# Reshaping a minibinder for a mycobacterial Clp R domain

The starting design is a 64-residue minibinder that rests mainly on its third helix, with smaller contributions from the other two. Its target is a Clp R domain-containing protein from an unclassified Mycobacterium. All structures and binding outcomes here are computed, and none comes from an assay.

Target: MFERFTETARQSIVGSQREAKSLNQASVGAELLLVSVLDQPDPILGPILESHGINAAAVRGRIWAVCDAGGETPSGHIPFSPEVKKALELSLRESLGLGHTEIGPLHLLLGVLAEGDNAGVQTLRDLNVDVAALTRELKTRAG

Starting design: MSYKELSKEEQEKLIKKVEELAKKYKGNPEKLRKEVYKMMDKYKENDVFLFSLEAYLEDIIANQ

This is the structural model for those sequences.
Amino acid sequence: MFERFTETARQSIVGSQREAKSLNQASVGAELLLVSVLDQPDPILGPILESHGINAAAVRGRIWAVCDAGGETPSGHIPFSPEVKKALELSLRESLGLGHTEIGPLHLLLGVLAEGDNAGVQTLRDLNVDVAALTRELKTRAG
Amino acid sequence: MSYKELSKEEQEKLIKKVEELAKKYKGNPEKLRKEVYKMMDKYKENDVFLFSLEAYLEDIIANQ
């Protein structure tokens, strides 16, 4: 299970929890997983993001502008939101469906997009990203 | 591809166990990782809670 995730995918997951902690969130939201994925270098994902006008700083800026910084967090562990749990399950399904053996940042993004009804997808739509076109290109370039 | 969730009680026990191990092996992140992964091997592969627990482990190590 743990070995299926690439180092950059693991850094995305760790980074999303750290950012949720810095924002005093009760759970790790899909928007935080999304922006942490966008932070990772990836030779396939990077050019696709650029061609769709997706900028990690702009996405993060939007997230932080609308984020309601929480109060006190009772423990150090911050659980995944239900949407992130589903997105992680879907990222495994996307990797397997493509015939891949590992889950990288591209598969994490596909998982967030496939979950579909989450704050990460909404952030992309608010920034005028054509989510359907993005999804199609990601699958074409991955496969 | 099937997903099964650990109960909240089991999740809380695992979180506490990671915290106990982190105290016991403070300053020895390789031993800490080894013990936490050994503990996790007892569970089913597809439980996404274990990914959040791995992320928590790495956060603890980074802040030691």

Each step substitutes binder residues in the reference, the best design so far.

## Step 1

Q: Tyr56 lies against the target's Gly76 and His77, and hydrogen-bonds to Gln17 through a backbone atom. Does Y56L compromise predicted recognition?

A: Yes, and the variant has no reliable pose. Leucine may be a poor stand-in for a flat ring against this loop.

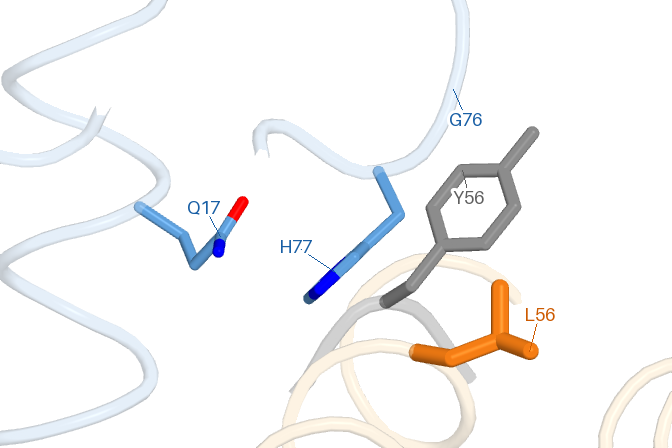
Y56L beside target Gln17, Gly76 and His77, with the old side chain gray, the new one orange and target residues blue. The close-ups each come from a single predicted structure, whose polar contacts are dashed; the discussion ignores those that don't recur across predictions.

## Step 2

Q: Glu45, in a binder loop, grazes the target's Met1. Does E45M make the binder stick better?

A: No, predicted binding stays roughly level, so Glu45 remains. Methionine finds no lasting partner, suggesting this position is peripheral.

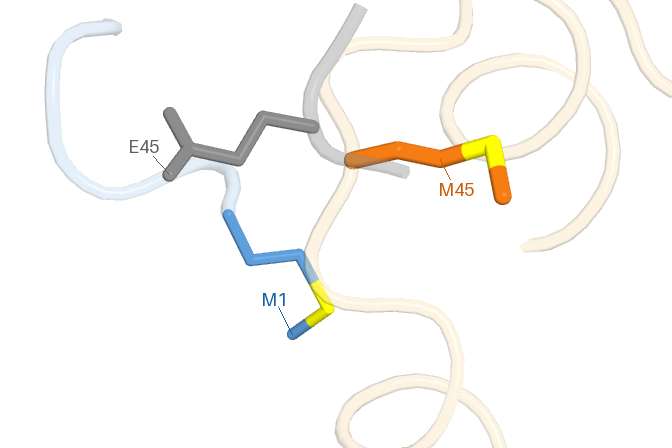
E45M near target Met1.

## Step 3

Q: Met40 rests on the target's Phe2, and Leu53 brushes its His77. Is M40K with L53R enhancing, neutral or detrimental?

A: Detrimental to predicted affinity, with the placement now uncertain. Either new charge could disturb hydrophobic packing.

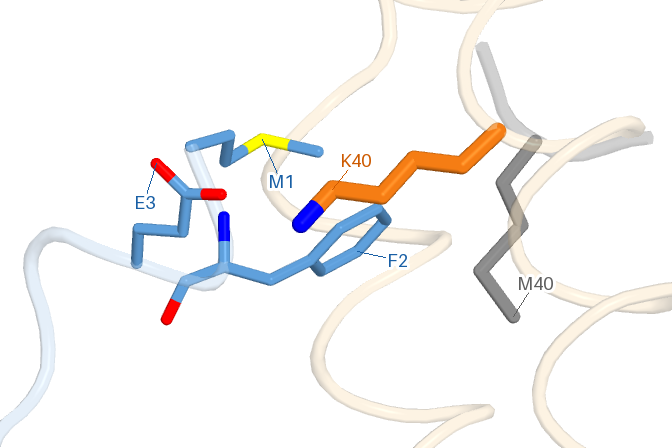
M40K, overlaid on the earlier pose, near target Met1, Phe2 and Glu3.

## Step 4

Q: Ile15, in the first helix, leans on the target's His77. Does I15N compromise recognition?

A: Yes, predicted binding falls and no clear pose emerges. Polar asparagine probably supports the histidine ring, or the binder's own fold, less well.

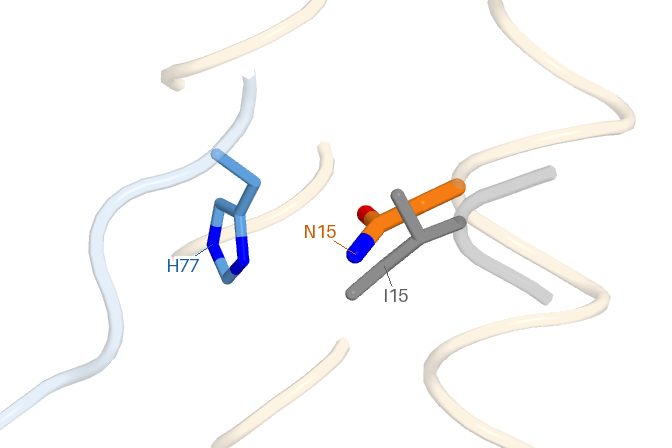
I15N beside target His77.

## Step 5

Q: Val48 touches the target's Lys85 and Leu88, while Glu54 meets Phe2 and forms a salt bridge with Arg10. Do V48I and E54D help the binder stick?

A: Yes, predicted binding improves, and this becomes the reference. The longer Ile48 also reaches the target's Phe80 and Glu89, and Asp54 keeps both its partners. Binder Tyr37 gains a hydrogen bond to target Arg10, though binder Phe51 leaves target Met1. Either substitution could be responsible.

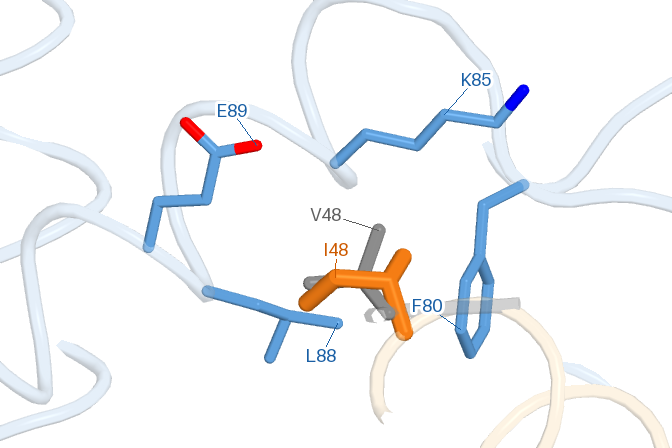
V48I among target Phe80, Lys85, Leu88 and Glu89.

## Step 6

Q: Ile48 nestles among the target's Phe80, Lys85, Leu88 and Glu89. How would you classify I48N?

A: Strongly detrimental in the prediction, with no dependable pose. An amide likely suits neither the hydrophobic residues nor the carbon stems of the charged ones.

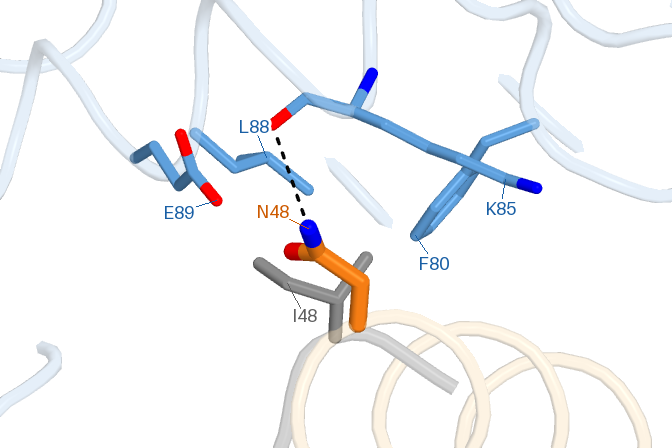
I48N among target Phe80, Lys85, Leu88 and Glu89.

## Step 7

Q: Phe51 sits among the target's Phe2, Phe5, Ile13 and Phe80, and Asp59 pairs with its Lys21. Do F51Y and D59F compromise recognition?

A: Yes, severely, the model predicts, and the docking is uncertain. A hydroxyl in a greasy pocket or the removal of a salt bridge could each be costly.

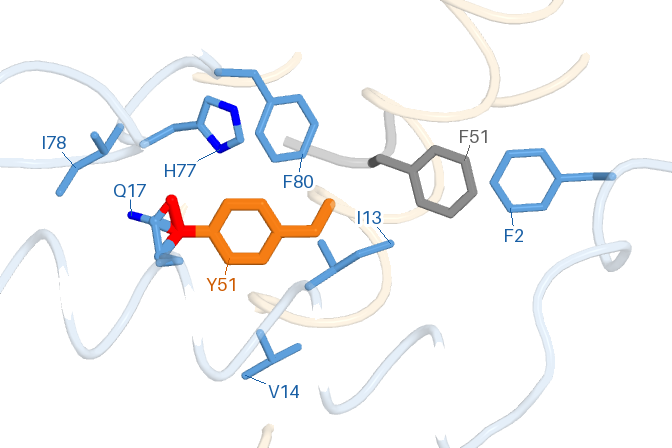
F51Y with nearby target residues including Phe2, Ile13 and Phe80.

## Step 8

Q: Lys23 has no regular partner, while Ser52 hydrogen-bonds to the target's His77 and touches Phe80. Do K23E and S52I improve binding?

A: No, predicted binding is far worse, without a trustworthy pose. Isoleucine is bulkier and lacks serine's hydroxyl, making it the likelier cause, though K23E may contribute.

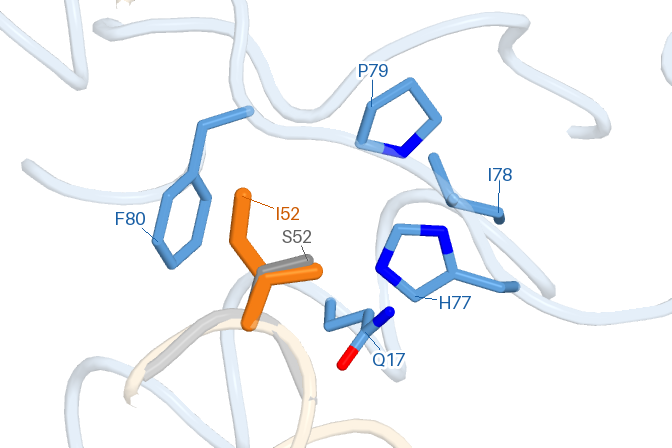
S52I, overlaid on the earlier pose, near target His77, Pro79 and Phe80.

## Step 9

Q: Leu53 only skims the target's His77. Is L53Y enhancing, neutral or detrimental?

A: Strongly detrimental to predicted affinity, and the model cannot place the binder confidently. So light a contact does not explain this, but leucine may support the binder's own packing.

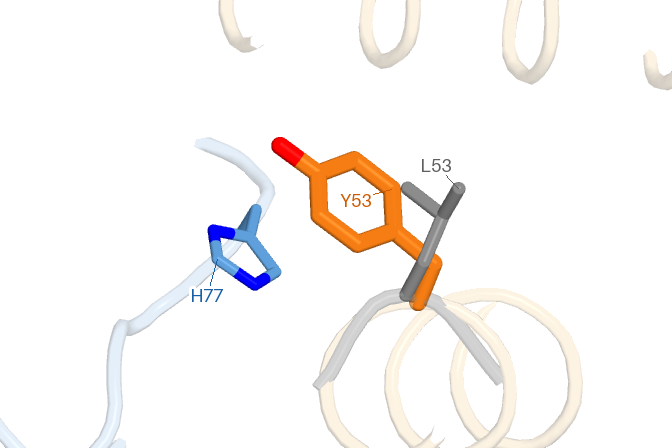
L53Y near target His77.

## Step 10

Q: Asp54 touches the target's Phe2 and pairs with its Arg10. Does D54I compromise recognition?

A: Yes, predicted recognition suffers. Isoleucine keeps the Phe2 contact, but the salt bridge disappears, as does binder Tyr37's hydrogen bond to Arg10. Extra packing on the target's His77 and Met1 apparently cannot compensate.

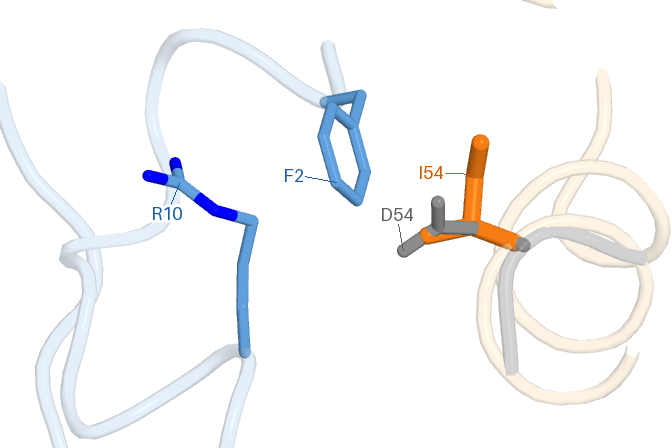
D54I beside target Phe2 and Arg10.

## Step 11

Q: Lys23 makes no steady contact, and Asp54 meets the target's Phe2 and Arg10. Do K23E and D54E make the binder stick better?

A: No, predicted binding worsens. Glu23 has no partner either. Glu54 preserves both contacts, yet binder Tyr37 again loses its bond to Arg10. The shorter aspartate may leave room for that bond, although K23E clouds the comparison.

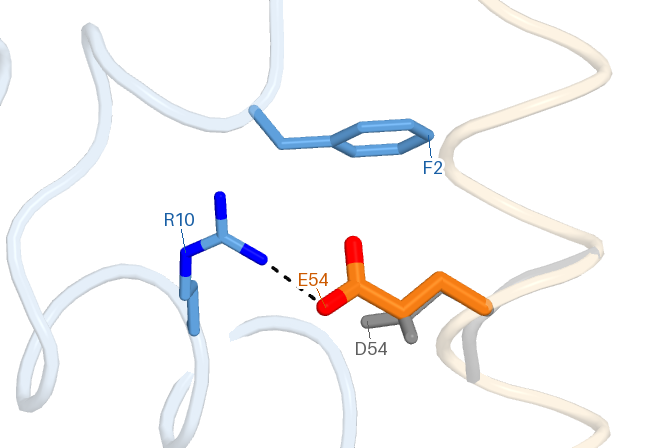
D54E beside target Phe2 and Arg10.

## Step 12

Q: Leu50 grazes the target's Phe2, while Tyr56 meets its Gln17, Gly76 and His77. How do L50I and Y56F together affect affinity?

A: They are predicted to be detrimental. Ile50 sits more firmly on Phe2 and Phe56 keeps tyrosine's partners, so the contacts offer no explanation.

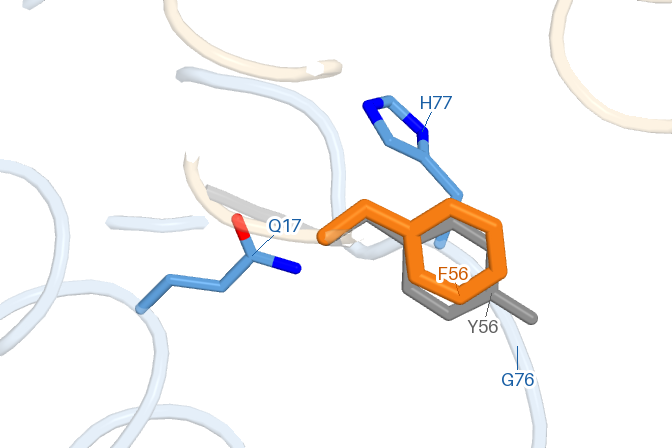
Y56F beside target Gln17, Gly76 and His77.

## Step 13

Q: Ile48 contacts the target's Phe80, Lys85, Leu88 and Glu89, and Glu58 rests on its Val14. Do I48V and E58L compromise recognition?

A: Yes, predicted binding drops sharply and no convincing pose remains. The starting design docks with Val48, which casts suspicion on E58L, but neither is tested alone.

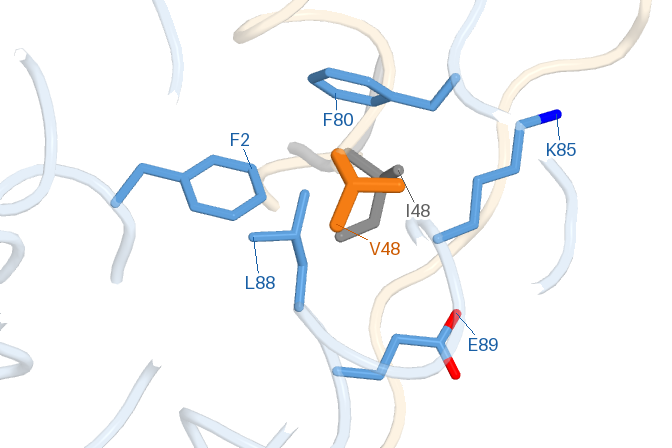
I48V near target Phe80, Lys85, Leu88 and Glu89.

## Step 14

Q: Phe51 occupies the pocket formed by the target's Phe2, Phe5, Ile13 and Phe80. Does F51L help the binder stick?

A: Yes, predicted binding improves, giving a new reference. Leucine keeps those partners, and binder Tyr3 picks up target Glu89. A smaller, more flexible hydrophobic side chain may fit the pocket more comfortably.

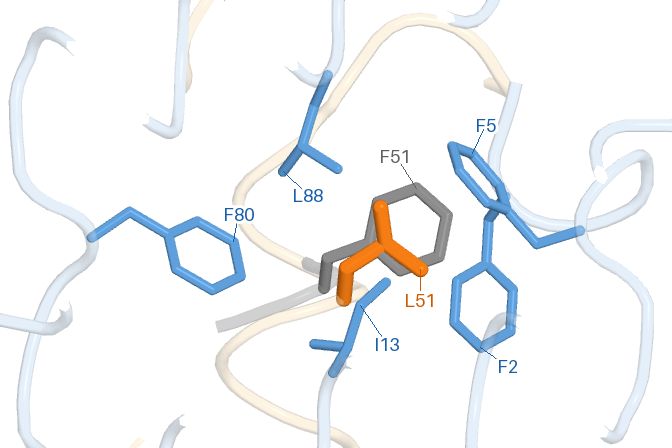
F51L among target Phe2, Phe5, Ile13, Phe80 and Leu88.

## Step 15

Q: Tyr3, near the binder's N-terminus, touches the target's Glu89 and Leu92. Is Y3H enhancing, neutral or detrimental?

A: Neutral in the prediction, so Tyr3 stays. Histidine loses those contacts, while binder Tyr37 and Asp47 gain target Phe2 and Met1 respectively. The tyrosine's packing seems dispensable, or is offset by these gains.

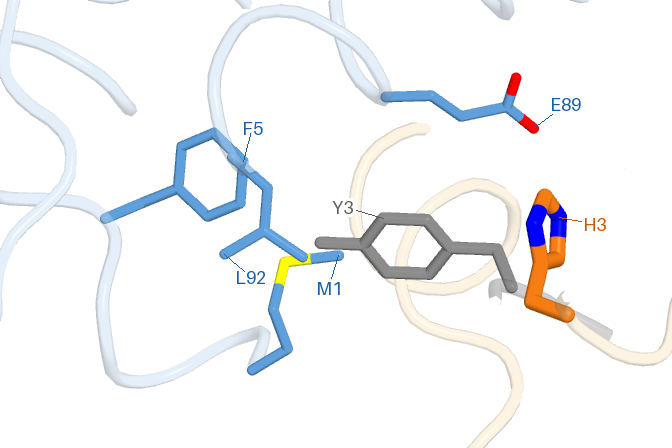
Y3H near target Met1, Phe5, Glu89 and Leu92.

## Step 16

Q: Asp47, at the start of the third helix, has no steady target partner. Does D47P compromise recognition?

A: No, predicted recognition improves, and this becomes the reference. Proline settles on target Met1. Binder Tyr37 and Leu51 gain target Phe2 and Leu88 respectively, while binder Asp59 packs less against target Lys21. Proline often suits a helix's first turn, and probably offers methionine a better surface than a carboxylate does.

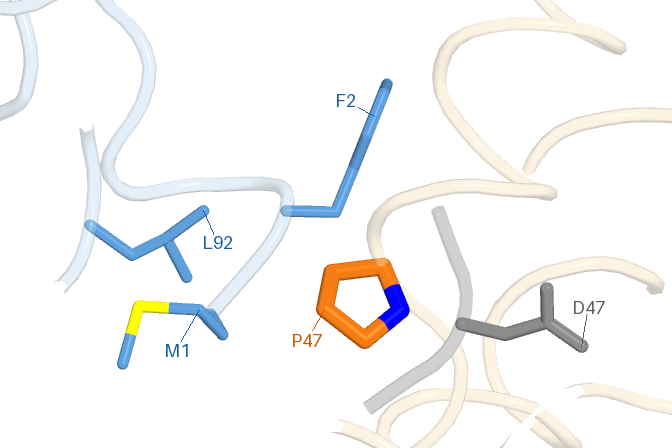
D47P near target Met1, Phe2 and Leu92.

## Step 17

Q: Leu51 contacts the target's Phe2, Phe5, Ile13, Phe80 and Leu88. Does L51Y make the binder stick better?

A: No, predicted binding is far worse. Tyrosine loses Phe2 and Leu88, and binder Pro47 leaves target Met1. A new salt bridge from binder Glu58 to target Arg10 does not rescue it. As step 7 hinted, this pocket seems to resist a large ring with a polar tip.

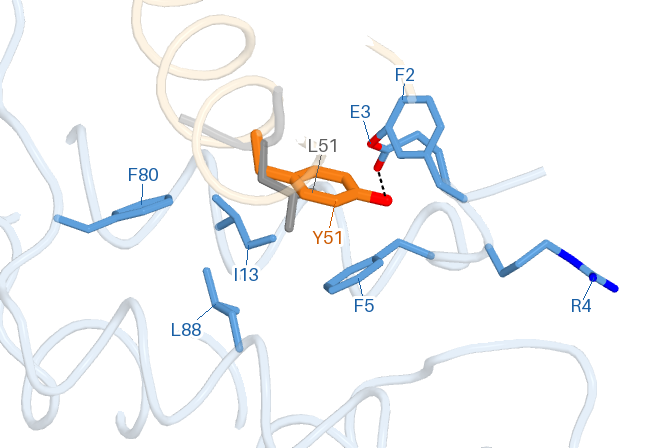
L51Y with nearby target residues including Phe2, Phe5, Ile13, Phe80 and Leu88.

## The final design

The best design comes from step 16 and carries D47P, V48I, F51L and E54D. It is predicted to bind far better than the start, with a confidently modelled interface.

Final design: MSYKELSKEEQEKLIKKVEELAKKYKGNPEKLRKEVYKMMDKYKENPIFLLSLDAYLEDIIANQ

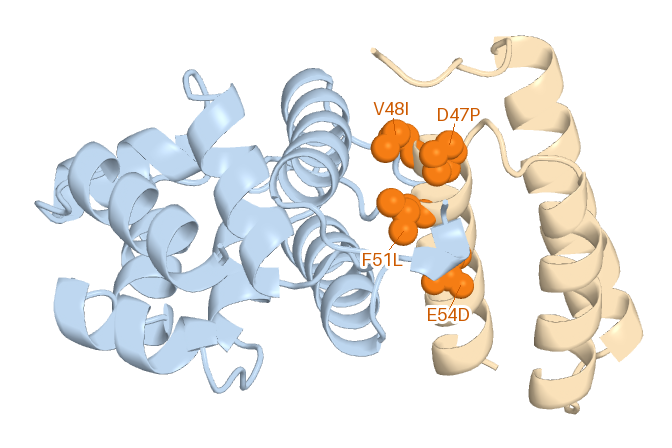
The final complex, with the target pale blue, the binder pale orange and the substituted side chains as orange spheres.

## What this target wants

The predictions favor a hydrophobic center on the binder's third helix. Leu51 fills the target's pocket of Phe2, Phe5, Ile13, Phe80 and Leu88, with binder Ile48 alongside and Pro47 against target Met1.

Around that center, they favor an acid at binder position 54, probably aspartate, which joins Tyr37 in holding target Arg10. The target's His77 is met by the binder's small, hydrogen-bonding Ser52, aromatic Tyr56 and hydrophobic Ile15. Binder Met40, Glu58 and Asp59 are sensible to keep, though each is changed only as part of a pair.

The predictions disfavor asparagine at binder positions 15 and 48, tyrosine at 51 and 53, isoleucine at 54 and leucine at 56. Positions 3 and 45 look more forgiving.